Nanobody mutations against Hephaestia hemagglutinin

The nanobody covers a mostly helical surface of hemagglutinin from Hephaestia, together with some loop residues, chiefly near the end of the chain. This surface mixes many arginines and lysines with aliphatic and aromatic side chains. The structures and every gain or loss in binding described here come from computation, and none has been checked by experiment.

Target sequence, possibly one domain of the protein: MADPRWVPARIAYEQDVRALAGEARRREAEGESPEAIARDLVRRRNALKQRFRADDDPGVVALMEQRNRLKYGDPIGPDADWLFRKYRSWEAVIAAACRPARIAPS

Starting nanobody: QVQLVESGGGLVQPGGSLRLSCAASGFTLSDYDNYWVRQAPGKGPEWLSHMDGGSGSTKYTDSVKGRFTISRDNAKNTLYLQMNSLKPDDTAVYYCVAEDDENGEDEYWGQGTQVTVSS

Backbone model:
Amino acid sequence: MADPRWVPARIAYEQDVRALAGEARRREAEGESPEAIARDLVRRRNALKQRFRADDDPGVVALMEQRNRLKYGDPIGPDADWLFRKYRSWEAVIAAACRPARIAPS
Amino acid sequence: QVQLVESGGGLVQPGGSLRLSCAASGFTLSDYDNYWVRQAPGKGPEWLSHMDGGSGSTKYTDSVKGRFTISRDNAKNTLYLQMNSLKPDDTAVYYCVAEDDENGEDEYWGQGTQVTVSS
Repeated sequence: MADPRWVPARIAYEQDVRALAGEARRREAEGESPEAIARDLVRRRNALKQRFRADDDPGVVALMEQRNRLKYGDPIGPDADWLFRKYRSWEAVIAAACRPARIAPS
Repeated sequence: QVQLVESGGGLVQPGGSLRLSCAASGFTLSDYDNYWVRQAPGKGPEWLSHMDGGSGSTKYTDSVKGRFTISRDNAKNTLYLQMNSLKPDDTAVYYCVAEDDENGEDEYWGQGTQVTVSS
């Protein structure tokens, strides 16, 4: 059954997230440190989340913020340090920040 | 084919107990963060409890802390919610959710099971 929280703004967010992966590859090829890339991309992914929430239903936003506070202690999402504690690798944090969103179940 | 199936709901008197089950198929629960969510009549959904996939550490909202316990049996690929000291305000449809995401984007939901607390 489709999750009622899937909206057109999520699709636009998914497109923006895919662009981060291309940027990450370019910066790695240019020799930038994985930690610097990871911290920047995680921050930018959280900014993208915050932007699509402005266009989303307030009830859905409240539900998502409640879940995120429960999981991360933060309404928007994890920071890079939280992700590093989980994955123990800055390269894995980059991959997580760039992971494509999946198509909503229907 | 991914599926979550909740069971164990029913009618119970205030002060009573119920144990909900959520059987997962098509994927491994411990690879995901697991949650219980409820939706009471005329209200929005409420996230109640979280279990971290790998570590198994748990968190609860204040409204259920001390009364509800989330647990998982990895061998049976099943999540549980033990509900004690039930109150009429706990009346709701209860959903099991599995989330593979530090980004909040990959969620599987069950069909829900009704819990009714009434004297």

Residues are numbered sequentially along each chain, not by an antibody scheme. Each round mutates the parent sequence, meaning the best design so far, and is compared with it.

Round 1. D106L replaces an acid in the binder's CDR3 with leucine. The starting design has no reliable pose, so D106 has no known partners. Predicted binding is essentially unchanged, and the mutation is not kept. The leucine lies against target R102, a contact that apparently adds little.

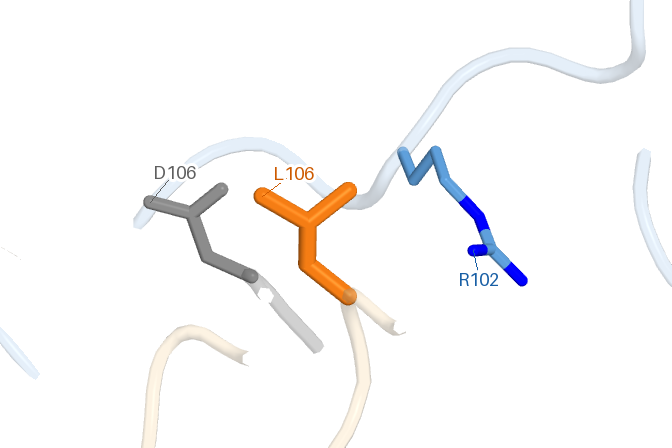
D106L near target R102, with the old side chain in gray, the new one in orange and target residues in blue. These views use one predicted model apiece and draw its polar contacts as dashes; the text counts only contacts that most of the models share.

Round 2. N103D adds a negative charge to CDR3, where the asparagine likewise has no assignable contacts. The calculation disfavors it, so it is dropped. The complex remains poorly defined, suggesting that an extra acid here is not enough to locate the binder on this basic surface.

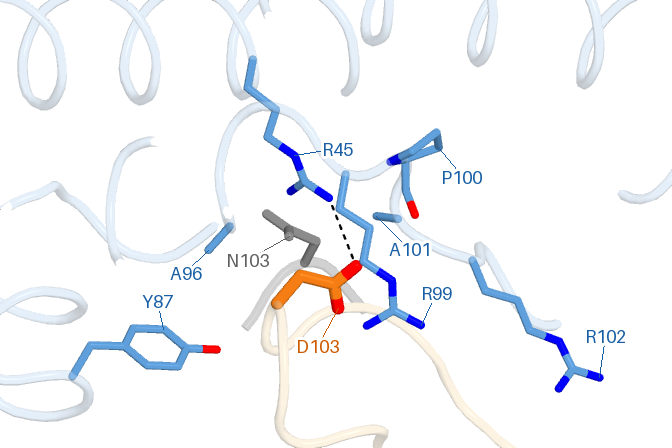
N103D with target residues including R45, Y87, R99 and R102.

Round 3. D33N removes a charge from CDR1, again without known contacts to start from. Predicted binding is weaker, and D33 stays. Neither version docks convincingly, so there are no contacts to explain the difference.

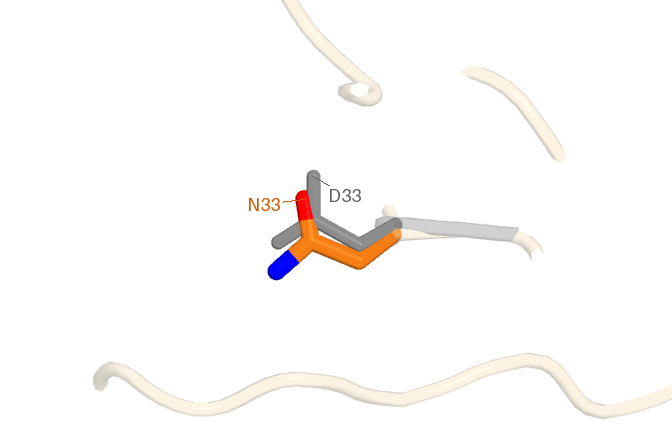
D33N, with the old binder laid onto the new pose and no target residue near enough to draw.

Round 4. N103F puts an aromatic ring in place of the CDR3 asparagine, whose partners are still undefined. Predicted binding is stronger, and this becomes the parent sequence. A credible pose appears, with F103 against target R45, P78, L83, A96 and A97 and a backbone hydrogen bond to R45. The ring probably supplies a nonpolar anchor that neither asparagine nor aspartate can.

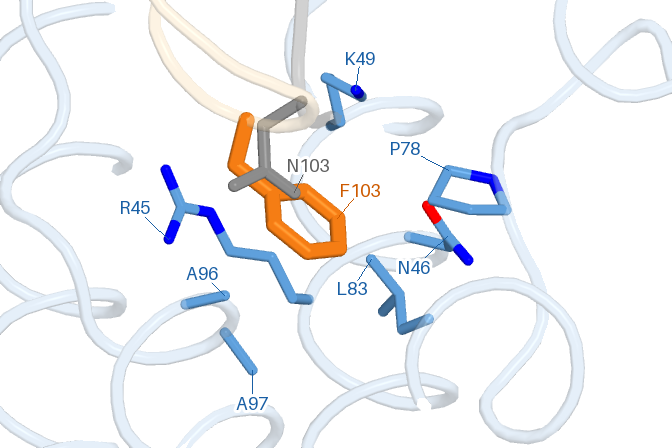
N103F with target residues including R45, P78, L83, A96 and A97.

Round 5. E99D shortens a CDR3 acid that forms salt bridges with target R67 and K71. By the model, the variant is less likely to bind, and it is discarded. The pose becomes uncertain again. Since the charge is the same, glutamate's extra methylene is probably needed to reach the two basic groups.

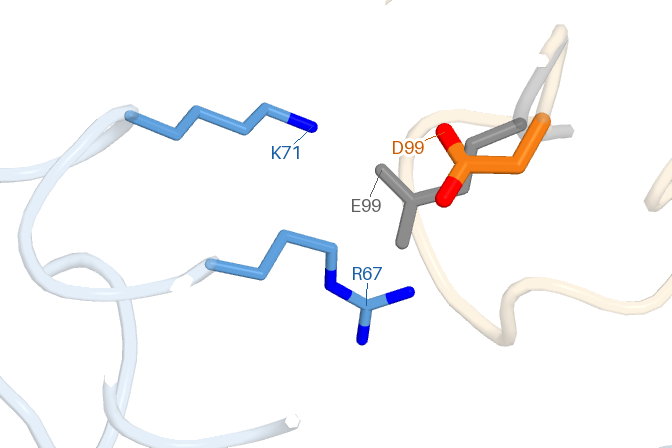
E99D beside target R67 and K71, with the variant laid onto the earlier design's pose.

Round 6. D101E lengthens a CDR3 acid that rests against target R99 and pairs with its charge. Predicted binding is about the same, so D101 remains. Glutamate makes both of the same interactions, and this site seems to accept either length.

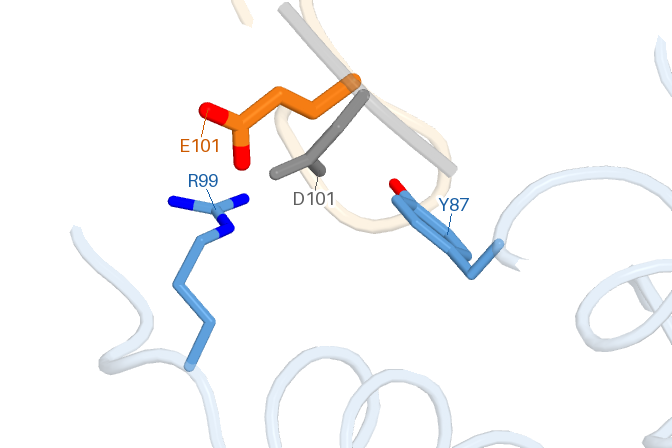
D101E with target Y87 and R99.

Round 7. H50Y changes a CDR2 histidine that lies against target L70 and K71. The calculation favors the tyrosine, which is carried forward. It touches the same residues, while binder E105 loses a salt bridge to target R45. The contacts alone do not explain the gain, though a larger ring may better cover the leucine and the lysine's carbon chain.

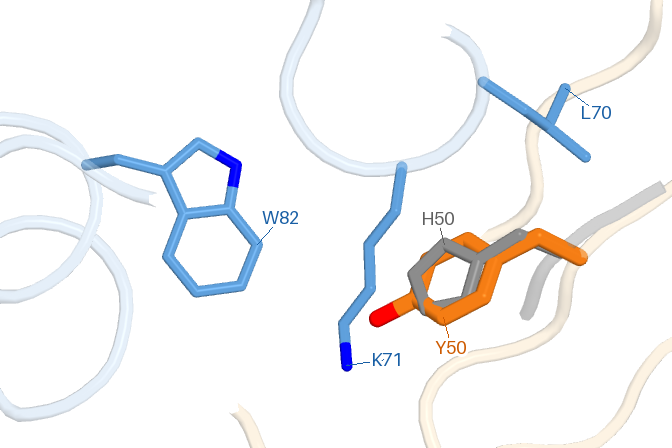
H50Y with target L70, K71 and W82.

Round 8. Y32F in CDR1 comes together with G104L, E107W and Y108L in CDR3. Neither tyrosine has a consistent target contact, G104 grazes target K49, and E107 forms a salt bridge with target R67. Predicted binding improves, and all four enter the parent sequence. F32 now meets target I103, and W107 lies against target L63, M64 and R67. L104 brushes target R10, M64 and A101, and L108 brushes I103. Added nonpolar contact plausibly outweighs the lost charge pair, but no single mutation can be credited.

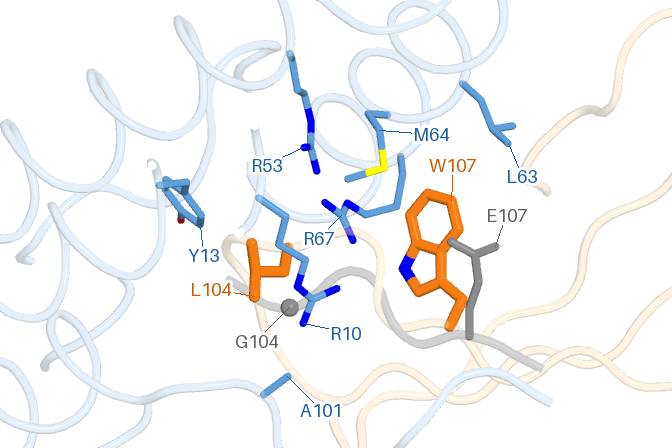
E107W and G104L with target residues including R10, L63, M64, R67 and A101.

Round 9. E102W replaces a CDR3 glutamate that touches target Y72, forms a salt bridge with K86 and hydrogen-bonds to Y87. The model rates the variant more likely to bind, and it becomes the parent sequence. The pose shifts, placing W102 among target L41, V42, R45, L83, Y87, V93 and A97, with hydrogen bonds from its backbone to R45 and to the backbone of V93. Binder F27, F32 and D101 gain contacts, while binder P45, F103 and E105 lose some. Burying the indole in this largely hydrophobic pocket is probably worth more than the glutamate's polar bonds.

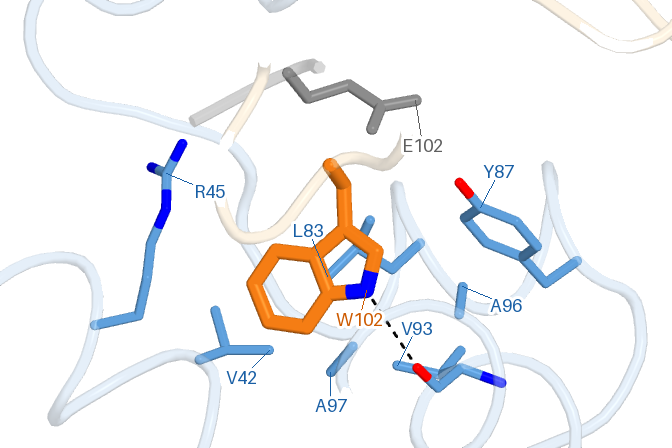
E102W with target residues including V42, R45, L83, Y87, V93 and A97.

Round 10. Y50F removes the hydroxyl from the CDR2 ring that covers target L70 and K71. Predicted binding holds level, and tyrosine is retained. Phenylalanine covers the same pair, although binder D101 loses its salt bridges to target R99 and R102. The six-membered ring, more than the hydroxyl, appears to be the advantage over histidine.

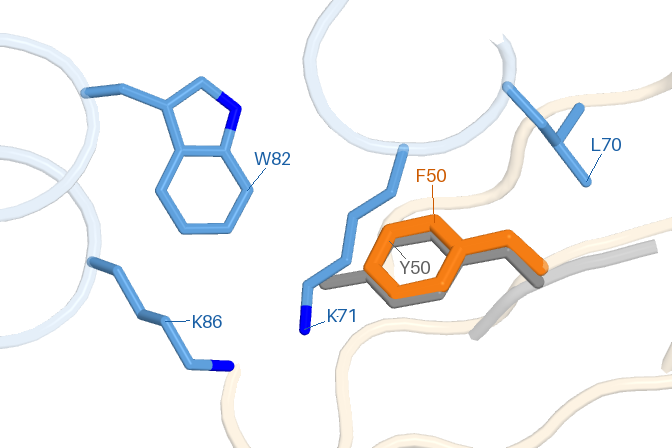
Y50F with target L70, K71, W82 and K86.

Round 11. L108K places a positive charge at a CDR3 position that only skims target I103. The calculation shows no clear preference, leaving the parent sequence as it is. The lysine settles against I103, binder D100 gains contact with target R102, and binder D101 leaves target A96. The position is probably peripheral enough to take either side chain.

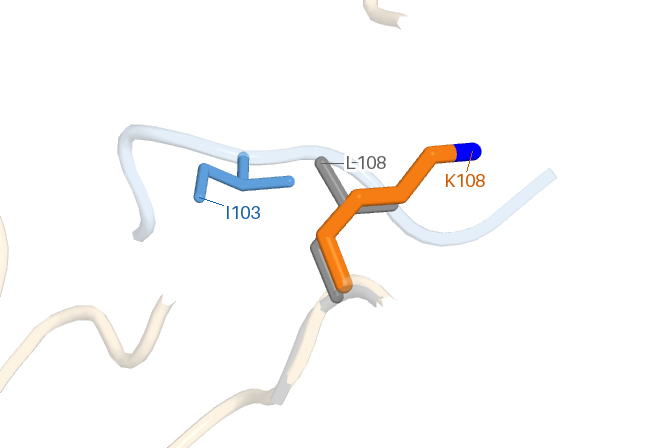
L108K beside target I103.

Round 12. L104P changes a CDR3 leucine that, in the current pose, lies against target E14 and V17 and makes a backbone hydrogen bond to R10. Predicted binding is much weaker, and the mutation is rejected. The pose moves, taking the proline to target Y13, K49, F52 and R53. Binder D100 and D101 lose contacts with the target's terminal region, and new contacts around target R67, L70 and K71 do not compensate. Proline's rigid backbone may distort the loop that presents W102 and F103.

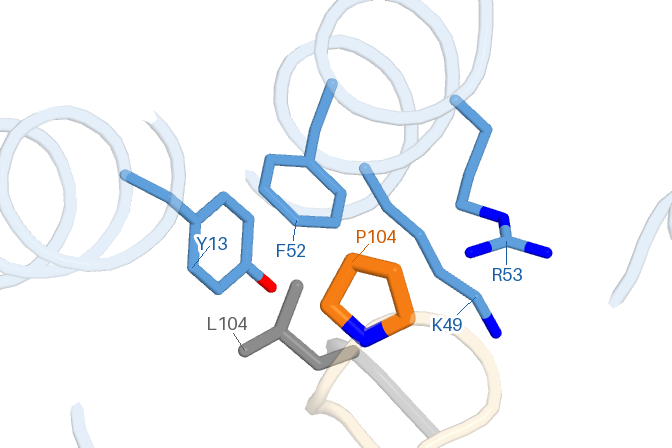
L104P with target Y13, K49, F52 and R53, the old binder laid onto the new pose.

Round 13. F103N restores the starting residue. The phenylalanine now sits against target V17, L20, L41, R45 and A97, and its backbone hydrogen-bonds to Y13 and R45. Predicted binding is reduced, so F103 stays. The binder shifts and rearranges its salt bridges, and N103 makes only a backbone hydrogen bond to target K49. As in round 4, a small polar side chain seems unable to do the ring's nonpolar work.

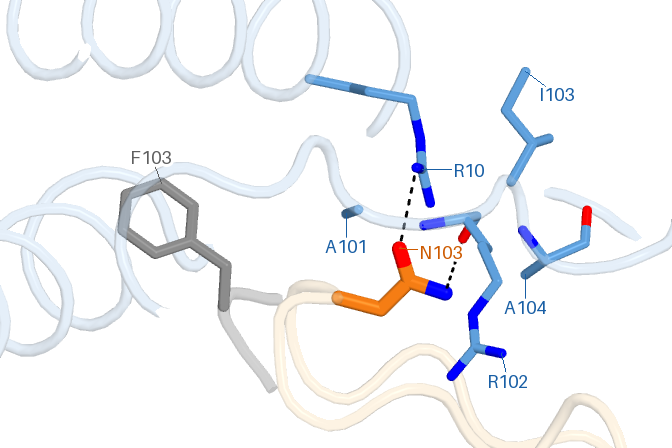
F103N with target R10, A101, R102, I103 and A104, the old binder laid onto the new pose.

Round 14. Y35Q replaces a CDR1 tyrosine that both lies against target R67 and hydrogen-bonds to it. The calculation strongly disfavors the change, and Y35 is kept. Glutamine preserves the hydrogen bond but not the packing. Binder Y50 and K59 also lose touch with target L70, despite some new contacts elsewhere. The ring probably matters both as a surface for the arginine and as support for neighboring binder residues.

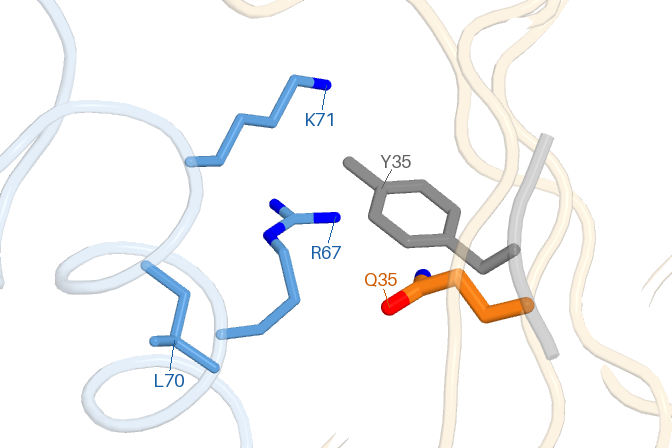
Y35Q with target R67, L70 and K71.

Round 15. A98I, D100L, W102N and F103I are combined in CDR3. A98 grazes target I103, while D100 touches I103 and holds target R102 by a salt bridge and a backbone-directed hydrogen bond. W102 and F103 occupy the hydrophobic surface around target L41 and A97. The variant is far less likely to bind, by the model, and none of the four is kept. In the shifted pose, binder I98 has no lasting contact, L100 and N102 only brush target R102, and the isoleucine at 103 meets target R99. Losing both aromatic anchors is a plausible cause, but the individual effects cannot be separated.

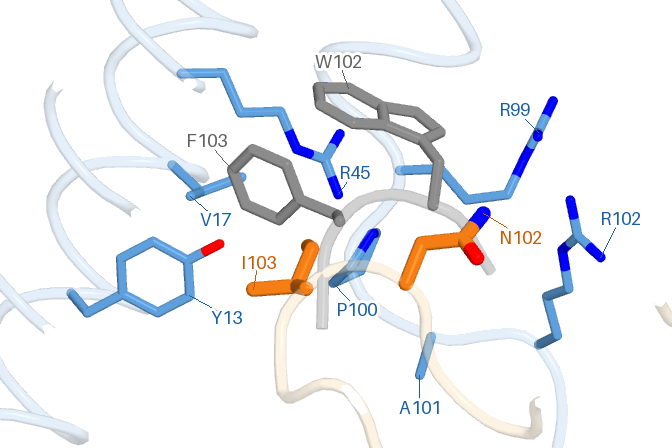
W102N and F103I with target residues including Y13, V17, R45, R99 and R102, the old binder laid onto the new pose.

Round 16. F27V shrinks a CDR1 side chain that rests on target I103. Predicted binding is little changed, and the parent sequence stands. Valine makes only a glancing contact with target R102, and a few CDR3 interactions are lost or gained. This ring appears dispensable, perhaps because other binder residues also cover I103.

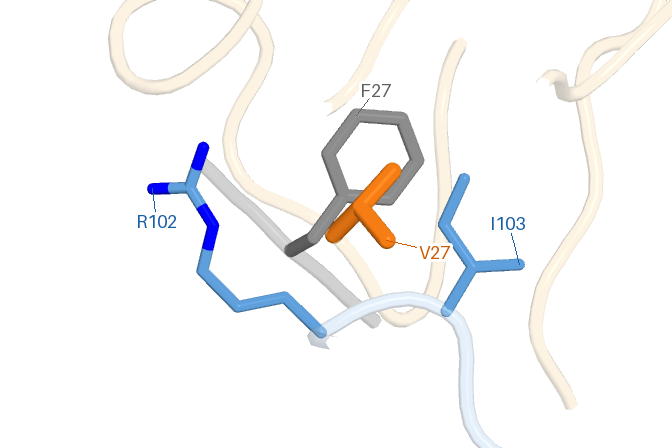
F27V with target R102 and I103.

The best design is the one from round 9, carrying Y32F, H50Y, E102W, N103F, G104L, E107W and Y108L. Its predicted binding is much stronger than that of the starting nanobody, and its modelled interface is well defined.

Final sequence: QVQLVESGGGLVQPGGSLRLSCAASGFTLSDFDNYWVRQAPGKGPEWLSYMDGGSGSTKYTDSVKGRFTISRDNAKNTLYLQMNSLKPDDTAVYYCVAEDDWFLEDWLWGQGTQVTVSS

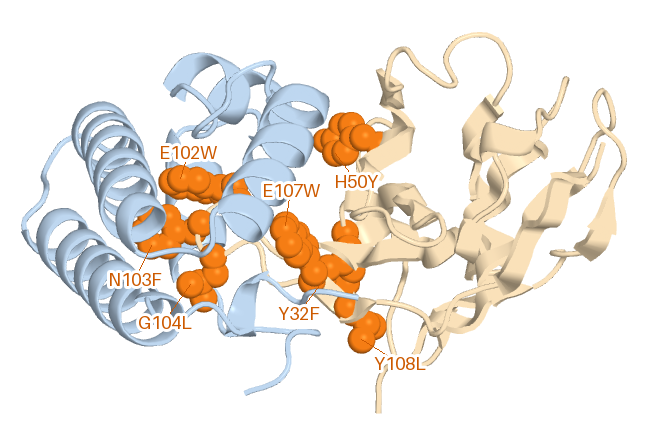
The final complex, with the target in pale blue, the binder in pale orange and side chains that differ from the start as orange spheres.

Against this target, the predictions favor large aromatic side chains at binder positions 102 and 103: tryptophan among target L41, V42, L83, Y87 and V93, and phenylalanine beside target V17, L20 and R45. They also favor tyrosine at binder 35 against target R67, and tyrosine or phenylalanine at binder 50 over target L70 and K71.

Binder acids complement the surrounding basic residues. Position 99 is best left as glutamate to reach target R67 and K71, while 101 accepts either acid opposite target R99. In the final model, binder D33 pairs with target K71 and K86, D100 with R102, and E105 with R45, K49 and R67. Binder positions 27, 106 and 108 tolerate the substitutions tried.

The calculations argue against small polar residues at binder 103, proline at 104, glutamine at 35, a shorter acid at 99 and asparagine at 33.